Client: The surface my nanobody covers is a helix and the neighbouring strands and loops of a GYD family protein from Halodesulfurarchaeum. How do the two fit together?

Target: MPTYIRLTNLTADGFAEIEQSASRTEQMKAMAEEMGGEIKDVFLTMGDFDFVTIAEFPNDQMYTQFALRFAEKGVADTETLKAIDEPEYLDLVQNL

Starting nanobody: QVQLQESGGGLVQPGGSLRLSCAASGLTVDFYYMSWYRQAPGKERELVATTQMASGRAQYADSVKGRFTISRDNAKNTVSLQMNSLKPEDTAVYYCNLWYVSDGEIIFYWGQGTQVTVSS

Modelled complex:
């Protein structure tokens, strides 16, 4: 399945209810599964983003529906990178 | 045990300025957030400003953007809130907060609060 890297910063509303962060993470994982995807890893990060999340979804359309539904909660702003994993990357360069 | 000490509250006229400070003691981690919350009488506690101490990246409530600035001194585990152009609506008890993740759990600490009163 394609890999998506989510770069997330909490909004002020997200920080106001930071005690609920673990529950929100579990809700995100459940929503991804409902939509045919999987949350592989969640990292609290030092730097320009609060969280980095690694997700897999069957295609861009299903990922986009997930991302829009999660964004409606208003607790986070997310940027997405569609990723090519290292094995696939190496195969691509071998065929150059 | 982490303890938070706020200072800098007081009485000020509308349009005035105050600077709050919060120092953390007993902290054993390098990756944590410090924040200011406020609670006015009869209202729920709300976020004012937060910063990730390692990077200095900050977020603000819409009601204070452009008037308040959060800043940090990592060497002293201290966060400050510069409050400019103060309004009567800013009257509240201001609380320092610190949180971090340890062993998969979010750990929170709260200060005792410092009163800010904006009045003619």
């Amino acid at each position: 399945m394609p890999t998506y890297i989510r770069l997330t910063n909490l909004t002020a509303d997200g920080f106001a209810e930071i005690e609920q962060s673990a529950s929100r993470t579990e809700q995100m994982k459940a929503m991804a599964e409902e939509m045919g995807g999987e949350i592989k890893d969640v990292f609290l990060t030092m730097g320009d983003f609060d969280f980095v999340t690694i997700a897999e979804f069957p295609n861009d359309q299903m990922y986009t529906q997930f991302a829009l539904r999660f964004a409606e909660k208003g607790v986070a702003d997310t940027e997405t990178l569609k990723a090519i994993d290292e094995p696939e990357y190496l195969d691509l360069v071998q065929n150059l | 045990q982490v303890q938070l000490q706020e200072s800098g509250g007081g009485l000020v006229q509308p349009g005035g300025s105050l600077r709050l400070s919060c120092a953390a003691s007993g902290l054993t981690v390098d990756f944590y957030y410090m924040s200011w919350y406020r609670q006015a009488p009869g209202k729920e506690r709300e976020l004012v400003a937060t910063t990730q101490m390692a990077s200095g990246r900050a977020q603000y409530a819409d009601s204070v953007k452009g008037r308040f600035t959060i800043s940090r001194d990592n060497a002293k585990n201290t966060v400050s809130l510069q409050m400019n152009s103060l309004k009567p609506e800013d009257t509240a008890v201001y609380y320092c907060n610190l949180w971090y993740v340890s062993d998969g759990e979010i750990i929170f600490y709260w200060g005792q609060g410092t009163q800010v009163t904006v009045s003619s």

Consultant: The structures and binding effects here are computed, not measured. Numbering is sequential along each chain, with no antibody scheme. The target's helix presents F15, A16, I18 and E19, mainly to the nanobody's framework and CDR3. Beside it, the target's L44 to D50 stretch forms a loop between strands, facing the nanobody's F31 and Y33 in CDR1 and Q52, A54, S55 and R57 in CDR2.

Client: What happens with F31I, S55A and F108Y together?

Consultant: That mutant is a much poorer predicted binder than the start. F31 originally rests on the target's L44, T45 and M46, S55 on its G47, and F108 on its I18 and E19. The mutant has no reliable pose, and no single substitution can be blamed.

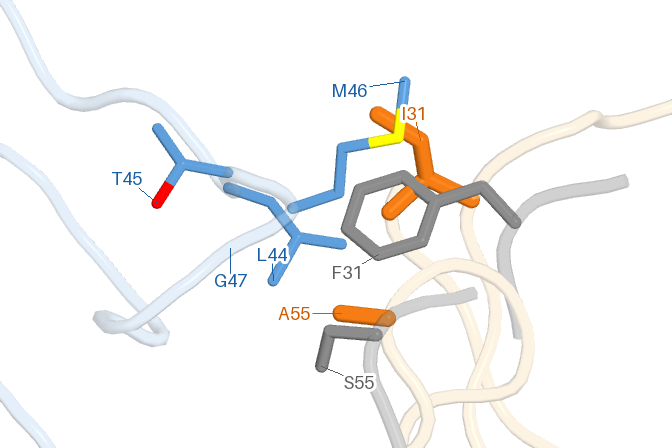
F31I and S55A near target L44, T45, M46 and G47, with old side chains gray, new ones orange and target residues blue. In every panel, a dashed line is a polar contact in that particular model; the description keeps to bonds found in a majority of the models.

Client: And S55T alone, in CDR2?

Consultant: It is predicted to bind more tightly and becomes the current lead. Threonine, like serine, lies against the target's G47, and its extra methyl may fit well beside a residue with no side chain. The contacts don't show why it helps, since the nanobody's Y33 and L47 actually lose some packing.

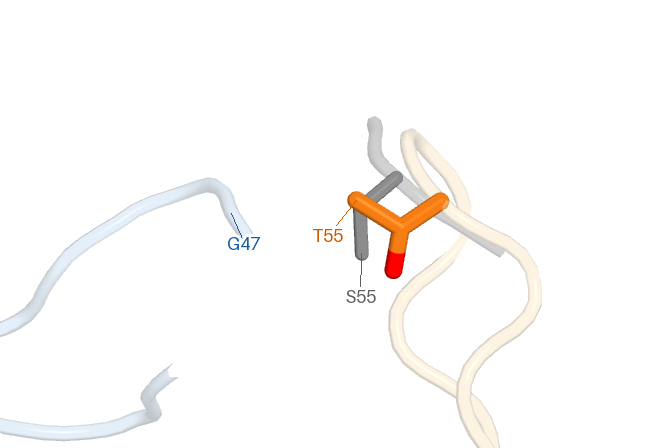
S55T beside target G47.

Client: What about F108H, in CDR3?

Consultant: This is a better predicted binder, so the current lead now carries S55T and F108H. Phenylalanine touches the target's I18 and E19. Histidine gives up I18 but keeps E19 and hydrogen bonds to it, so a polar ring probably suits that carboxylate. The gain comes despite framework Y37 losing its bond to the target's F15 backbone.

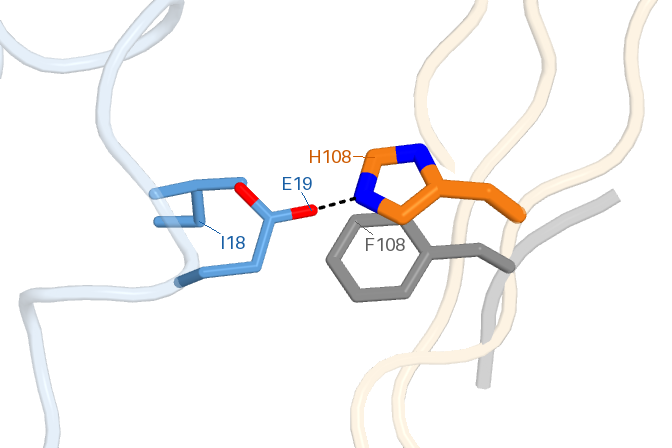
F108H with target I18 and E19.

Client: How do Y33F, Q52P and R57K fare together?

Consultant: They are predicted to bind much more weakly than the current lead. F33 still meets the target's F15 but lacks the hydroxyl that bonds to its D50. Proline loses Q52's hydrogen bonds to the target's T45 and G47 backbone. Lysine bonds to the target's N9 and D48 backbone, but drops arginine's salt bridge with D50. Any of these losses could contribute.

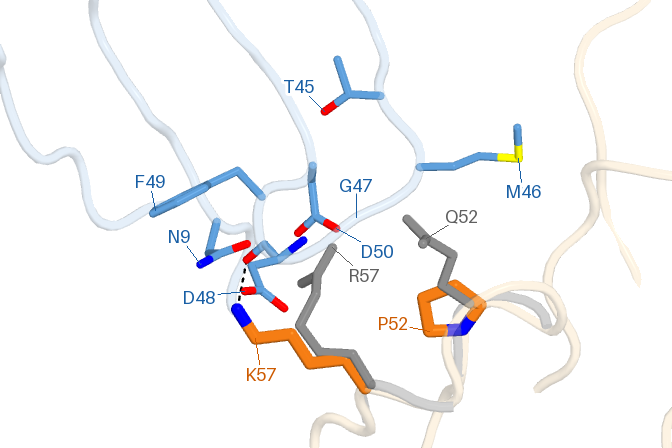
R57K and Q52P with target N9 and the T45 to D50 stretch.

Client: Suppose we combine F31W, Y33K and T50S?

Consultant: The result is a far poorer predicted binder, with no trustworthy pose. In the current lead, Y33 and T50 both touch the target's F15. Adding a charge there, trimming a methyl and enlarging F31 could each disturb the fit.

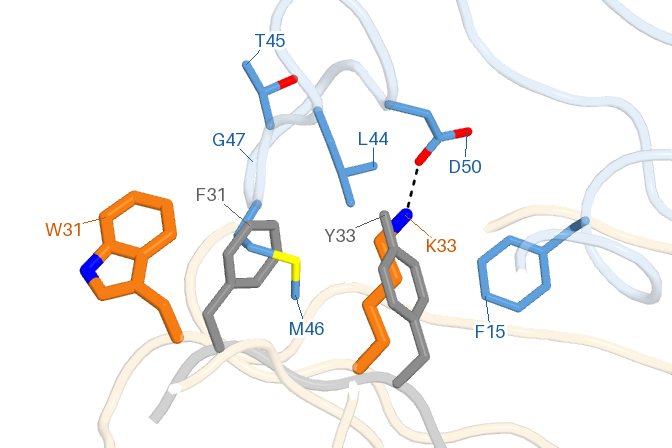
Y33K and F31W near target F15, L44, T45, M46, G47 and D50.

Client: And F31W with Y33Q and R57H?

Consultant: This mutant is predicted to bind far more weakly, and its placement is uncertain. It replaces both Y33 and R57, the current lead's partners for the target's D50. Histidine is shorter than arginine and usually neutral, so it may be a poor stand-in, though its effect isn't isolated.

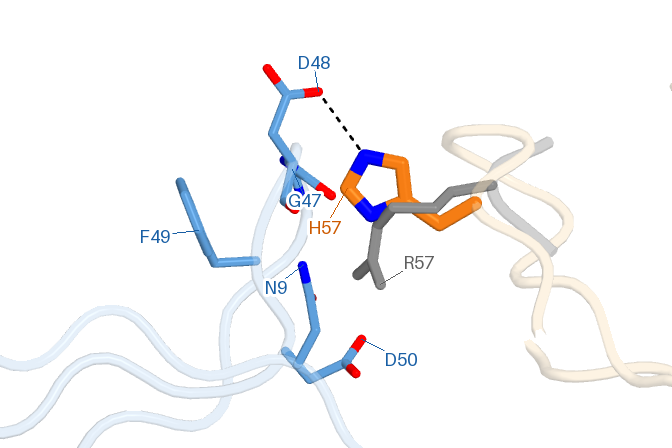
R57H near target N9, G47, D48, F49 and D50.

Client: What does Y33K do by itself?

Consultant: It makes a much poorer predicted binder, without a dependable pose. Lysine might seem a natural partner for the target's D50, but tyrosine both bonds to that aspartate and covers the target's F15. A flexible, charged chain probably cannot do both.

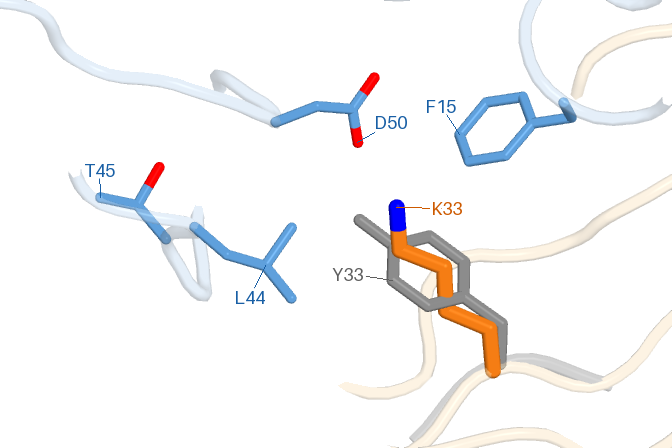
Y33K laid onto the earlier design's pose, with target F15, L44, T45 and D50.

Client: How about F31T, in CDR1?

Consultant: Predicted binding is much weaker. Threonine still touches the target's L44 and M46 but misses its T45, and the nanobody's T55 comes away from the target's G47. A small, branched side chain probably covers this largely hydrophobic patch less well than a ring.

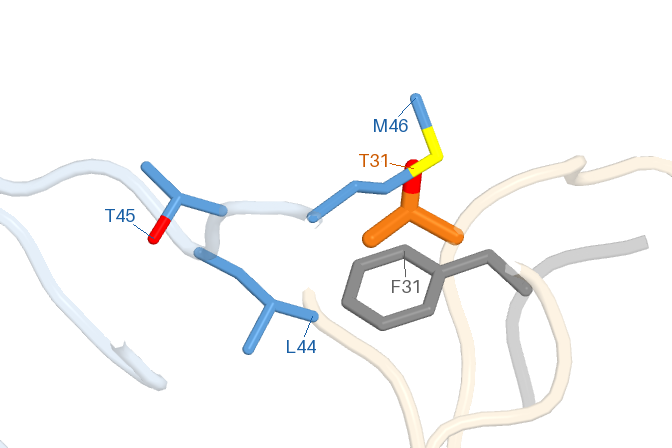
F31T against target L44, T45 and M46.

Client: And Q59I, at the end of CDR2?

Consultant: That is a poorer predicted binder. Glutamine lies along the target's T11, A12 and F15, while isoleucine keeps only A12 and F15. The approach to the helix may favor a longer side chain with a polar tip.

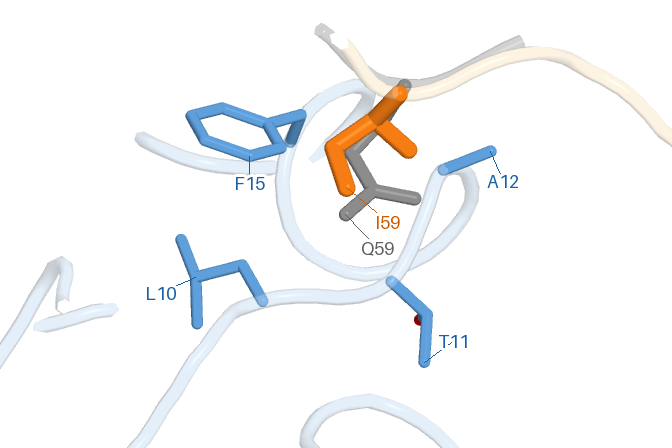
Q59I with target L10, T11, A12 and F15.

Client: What comes of V29S, D30S and T50V?

Consultant: The mutant is predicted to bind more tightly, and all three substitutions join the current lead. Position 29 has no lasting target contact either way, and S30 only grazes the target's M46. Valine keeps threonine's contact with the target's F15, offering the ring a methyl in place of a hydroxyl. The nanobody's L47 regains the target's F15 and A16, and Q59 gains a hydrogen bond to the target's L10 backbone. Better hydrophobic packing is plausible, but the credit belongs to the set.

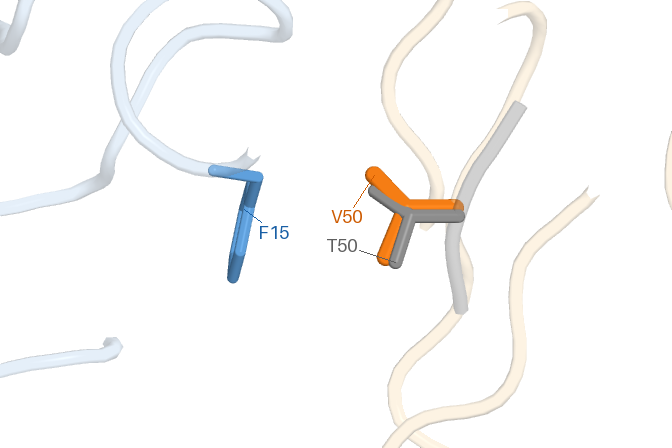
T50V beside target F15.

Client: What about F31L, R57Y and Q59T?

Consultant: Together they give a much poorer predicted binder. Leucine reaches only the target's M46. Tyrosine keeps a hydrogen bond to the target's N9 but loses arginine's salt bridge with D50 and its bonds to the G47 and D48 backbone. Threonine no longer bonds to the target's L10. The losses are too widespread to single one out.

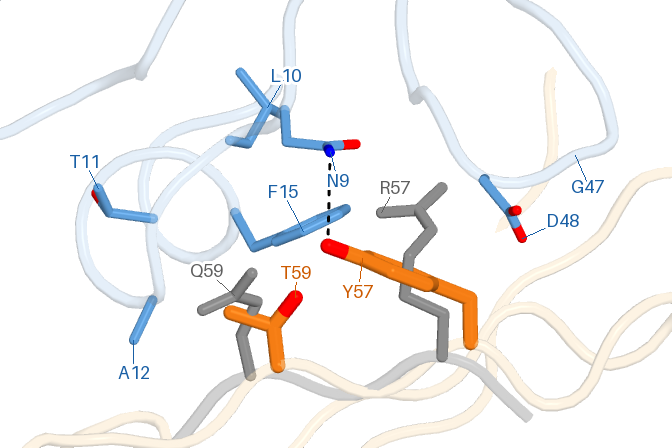
R57Y and Q59T with target N9, L10, T11, A12, F15, G47 and D48.

Client: How does F31M compare?

Consultant: It is predicted to bind more weakly. Methionine touches the same target residues as phenylalanine, L44, T45 and M46, so the contacts alone don't explain it. A flat, rigid ring may fit more closely and give up less freedom on binding.

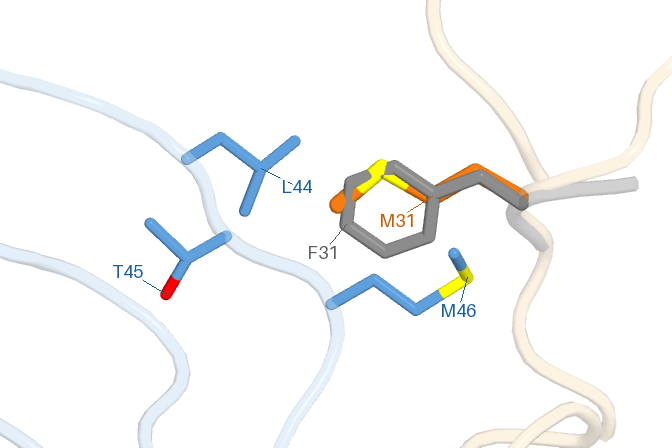
F31M against target L44, T45 and M46.

Client: And F31N?

Consultant: It is a poorer predicted binder. The small, polar asparagine retains only the target's M46, probably leaving L44 less covered. The nanobody's A54 also leaves M46, though its I106 picks up the target's E19. The contacts don't explain why threonine costs more here than asparagine.

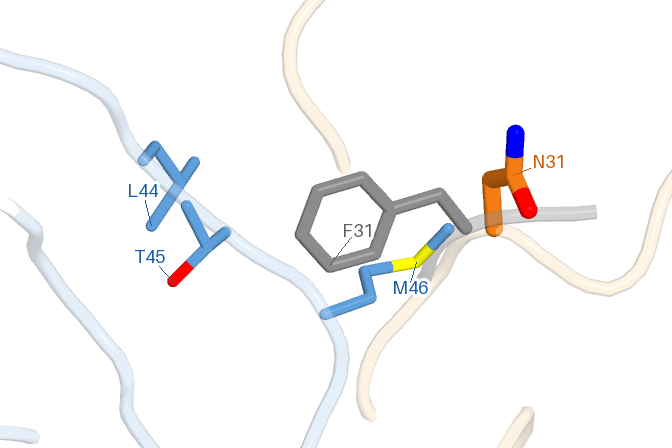
F31N with target L44, T45 and M46.

Client: What does Q52T do in CDR2?

Consultant: The mutant is predicted to bind more weakly. Glutamine bonds to the target's T45 and G47 backbone and rests on M46, whereas threonine just brushes G47 and D50, apparently too short for those bonds. The nanobody's Y33 takes over the bond to T45, but F31 loses the target's L44 and T45.

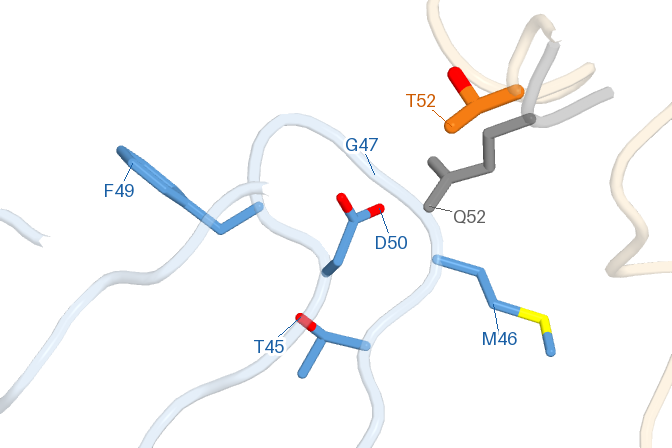
Q52T with target T45, M46, G47, F49 and D50.

Client: What about Y33V?

Consultant: This one is a poorer predicted binder. Valine maintains contact with the target's F15 but cannot hydrogen bond to its D50. The nanobody's Q52 bonds to D50 instead, abandoning the target's T45, and F31 slips off L44 and T45. Tyrosine may therefore help position its neighbours too.

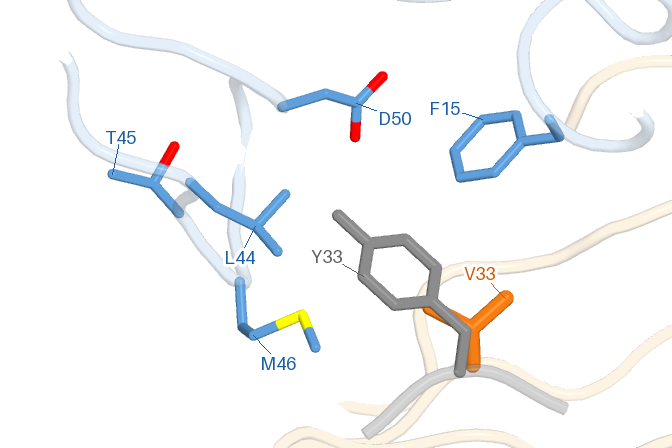
Y33V with target F15, L44, T45, M46 and D50.

Client: And F31L, Y33F and V50R in one mutant?

Consultant: It is predicted to bind much more weakly, with no credible pose. It removes the ring facing the target's L44 and the hydroxyl serving its D50, and puts a bulky charge where valine meets its F15. Each is a plausible cost, but they can't be separated.

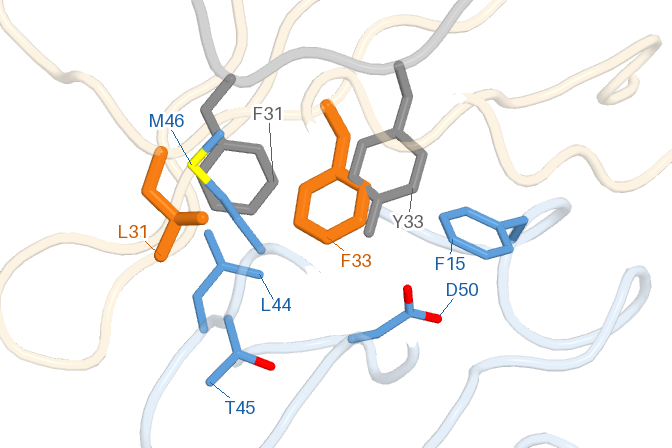
F31L and Y33F near target F15, L44, T45, M46 and D50.

Client: How does T55N fare?

Consultant: It makes a poorer predicted binder. Asparagine replaces threonine's packing on the target's G47 with a hydrogen bond to that residue's backbone. Meanwhile, the nanobody's Q52 and Q59 lose their bonds to the target's T45 and L10, so the new bond may come at the price of shifting CDR2.

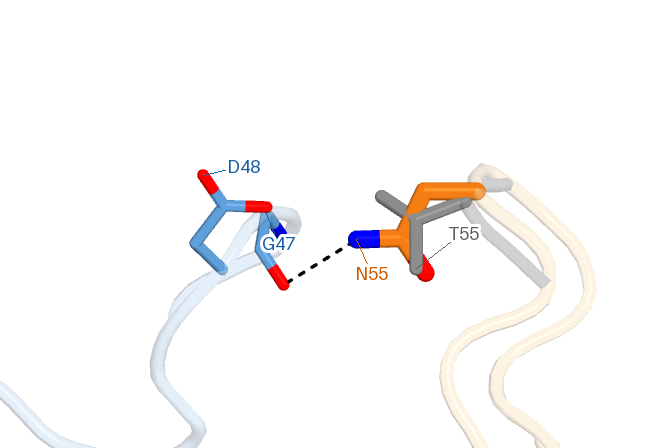
T55N beside target G47 and D48.

Client: And Y33E?

Consultant: Predicted binding is far weaker. Glutamate loses the target's F15 and D50 and only skims M46. The nanobody's F31 and Q52 rearrange as they do with valine, so the larger penalty may reflect losing F15 and bringing a negative charge near D50.

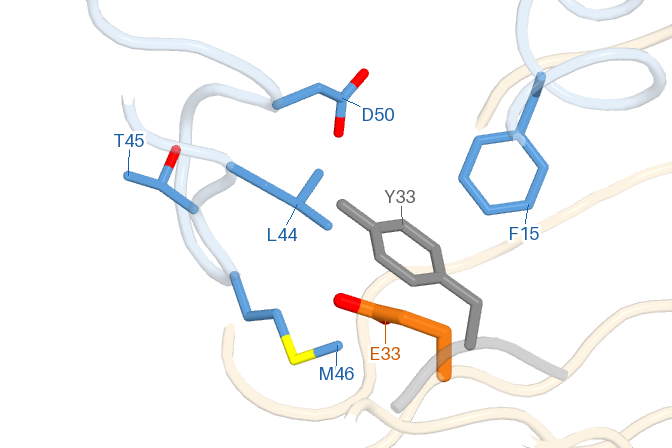
Y33E with target F15, L44, T45, M46 and D50.

Client: Which design comes out best overall?

Consultant: The one carrying V29S, D30S, T50V, S55T and F108H. It is a much better predicted binder than the start, and its interface is modelled with confidence.

Final nanobody: QVQLQESGGGLVQPGGSLRLSCAASGLTSSFYYMSWYRQAPGKERELVAVTQMATGRAQYADSVKGRFTISRDNAKNTVSLQMNSLKPEDTAVYYCNLWYVSDGEIIHYWGQGTQVTVSS

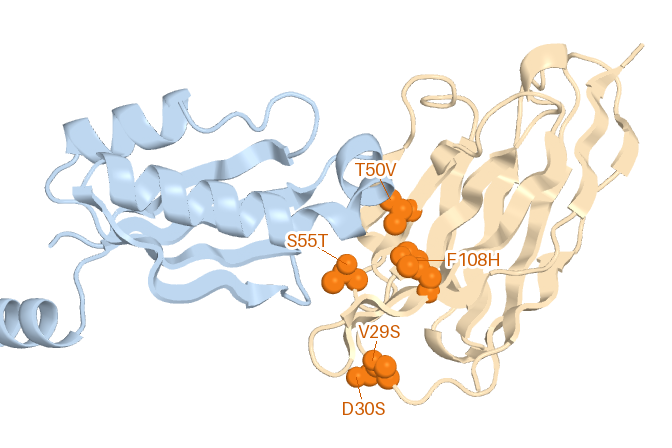
The final complex, with the target pale blue, the nanobody pale orange and side chains that differ from the start as orange spheres.

Client: So what does this target want from a binder?

Consultant: At the target's L44 to D50 stretch, the predictions favor phenylalanine at nanobody position 31 to cover L44, T45 and M46, and tyrosine at 33 to span F15 and D50. They favor glutamine at 52 to reach the loop backbone, and threonine at 55 against G47. The nanobody's R57 supplies backbone bonds and a salt bridge with the target's D50, though it is only ever replaced alongside other residues.

Along the helix, the favored design surrounds the target's F15 with the nanobody's L47, V50 and W99, keeps Q59 to reach the target's L10 and T11, and offers H108 to its E19. The predictions argue against smaller or more flexible residues at nanobody position 31, either charge at 33, and shortening the glutamines at 52 and 59. They also caution against gaining a hydrogen bond, as at 55, at the expense of those around it.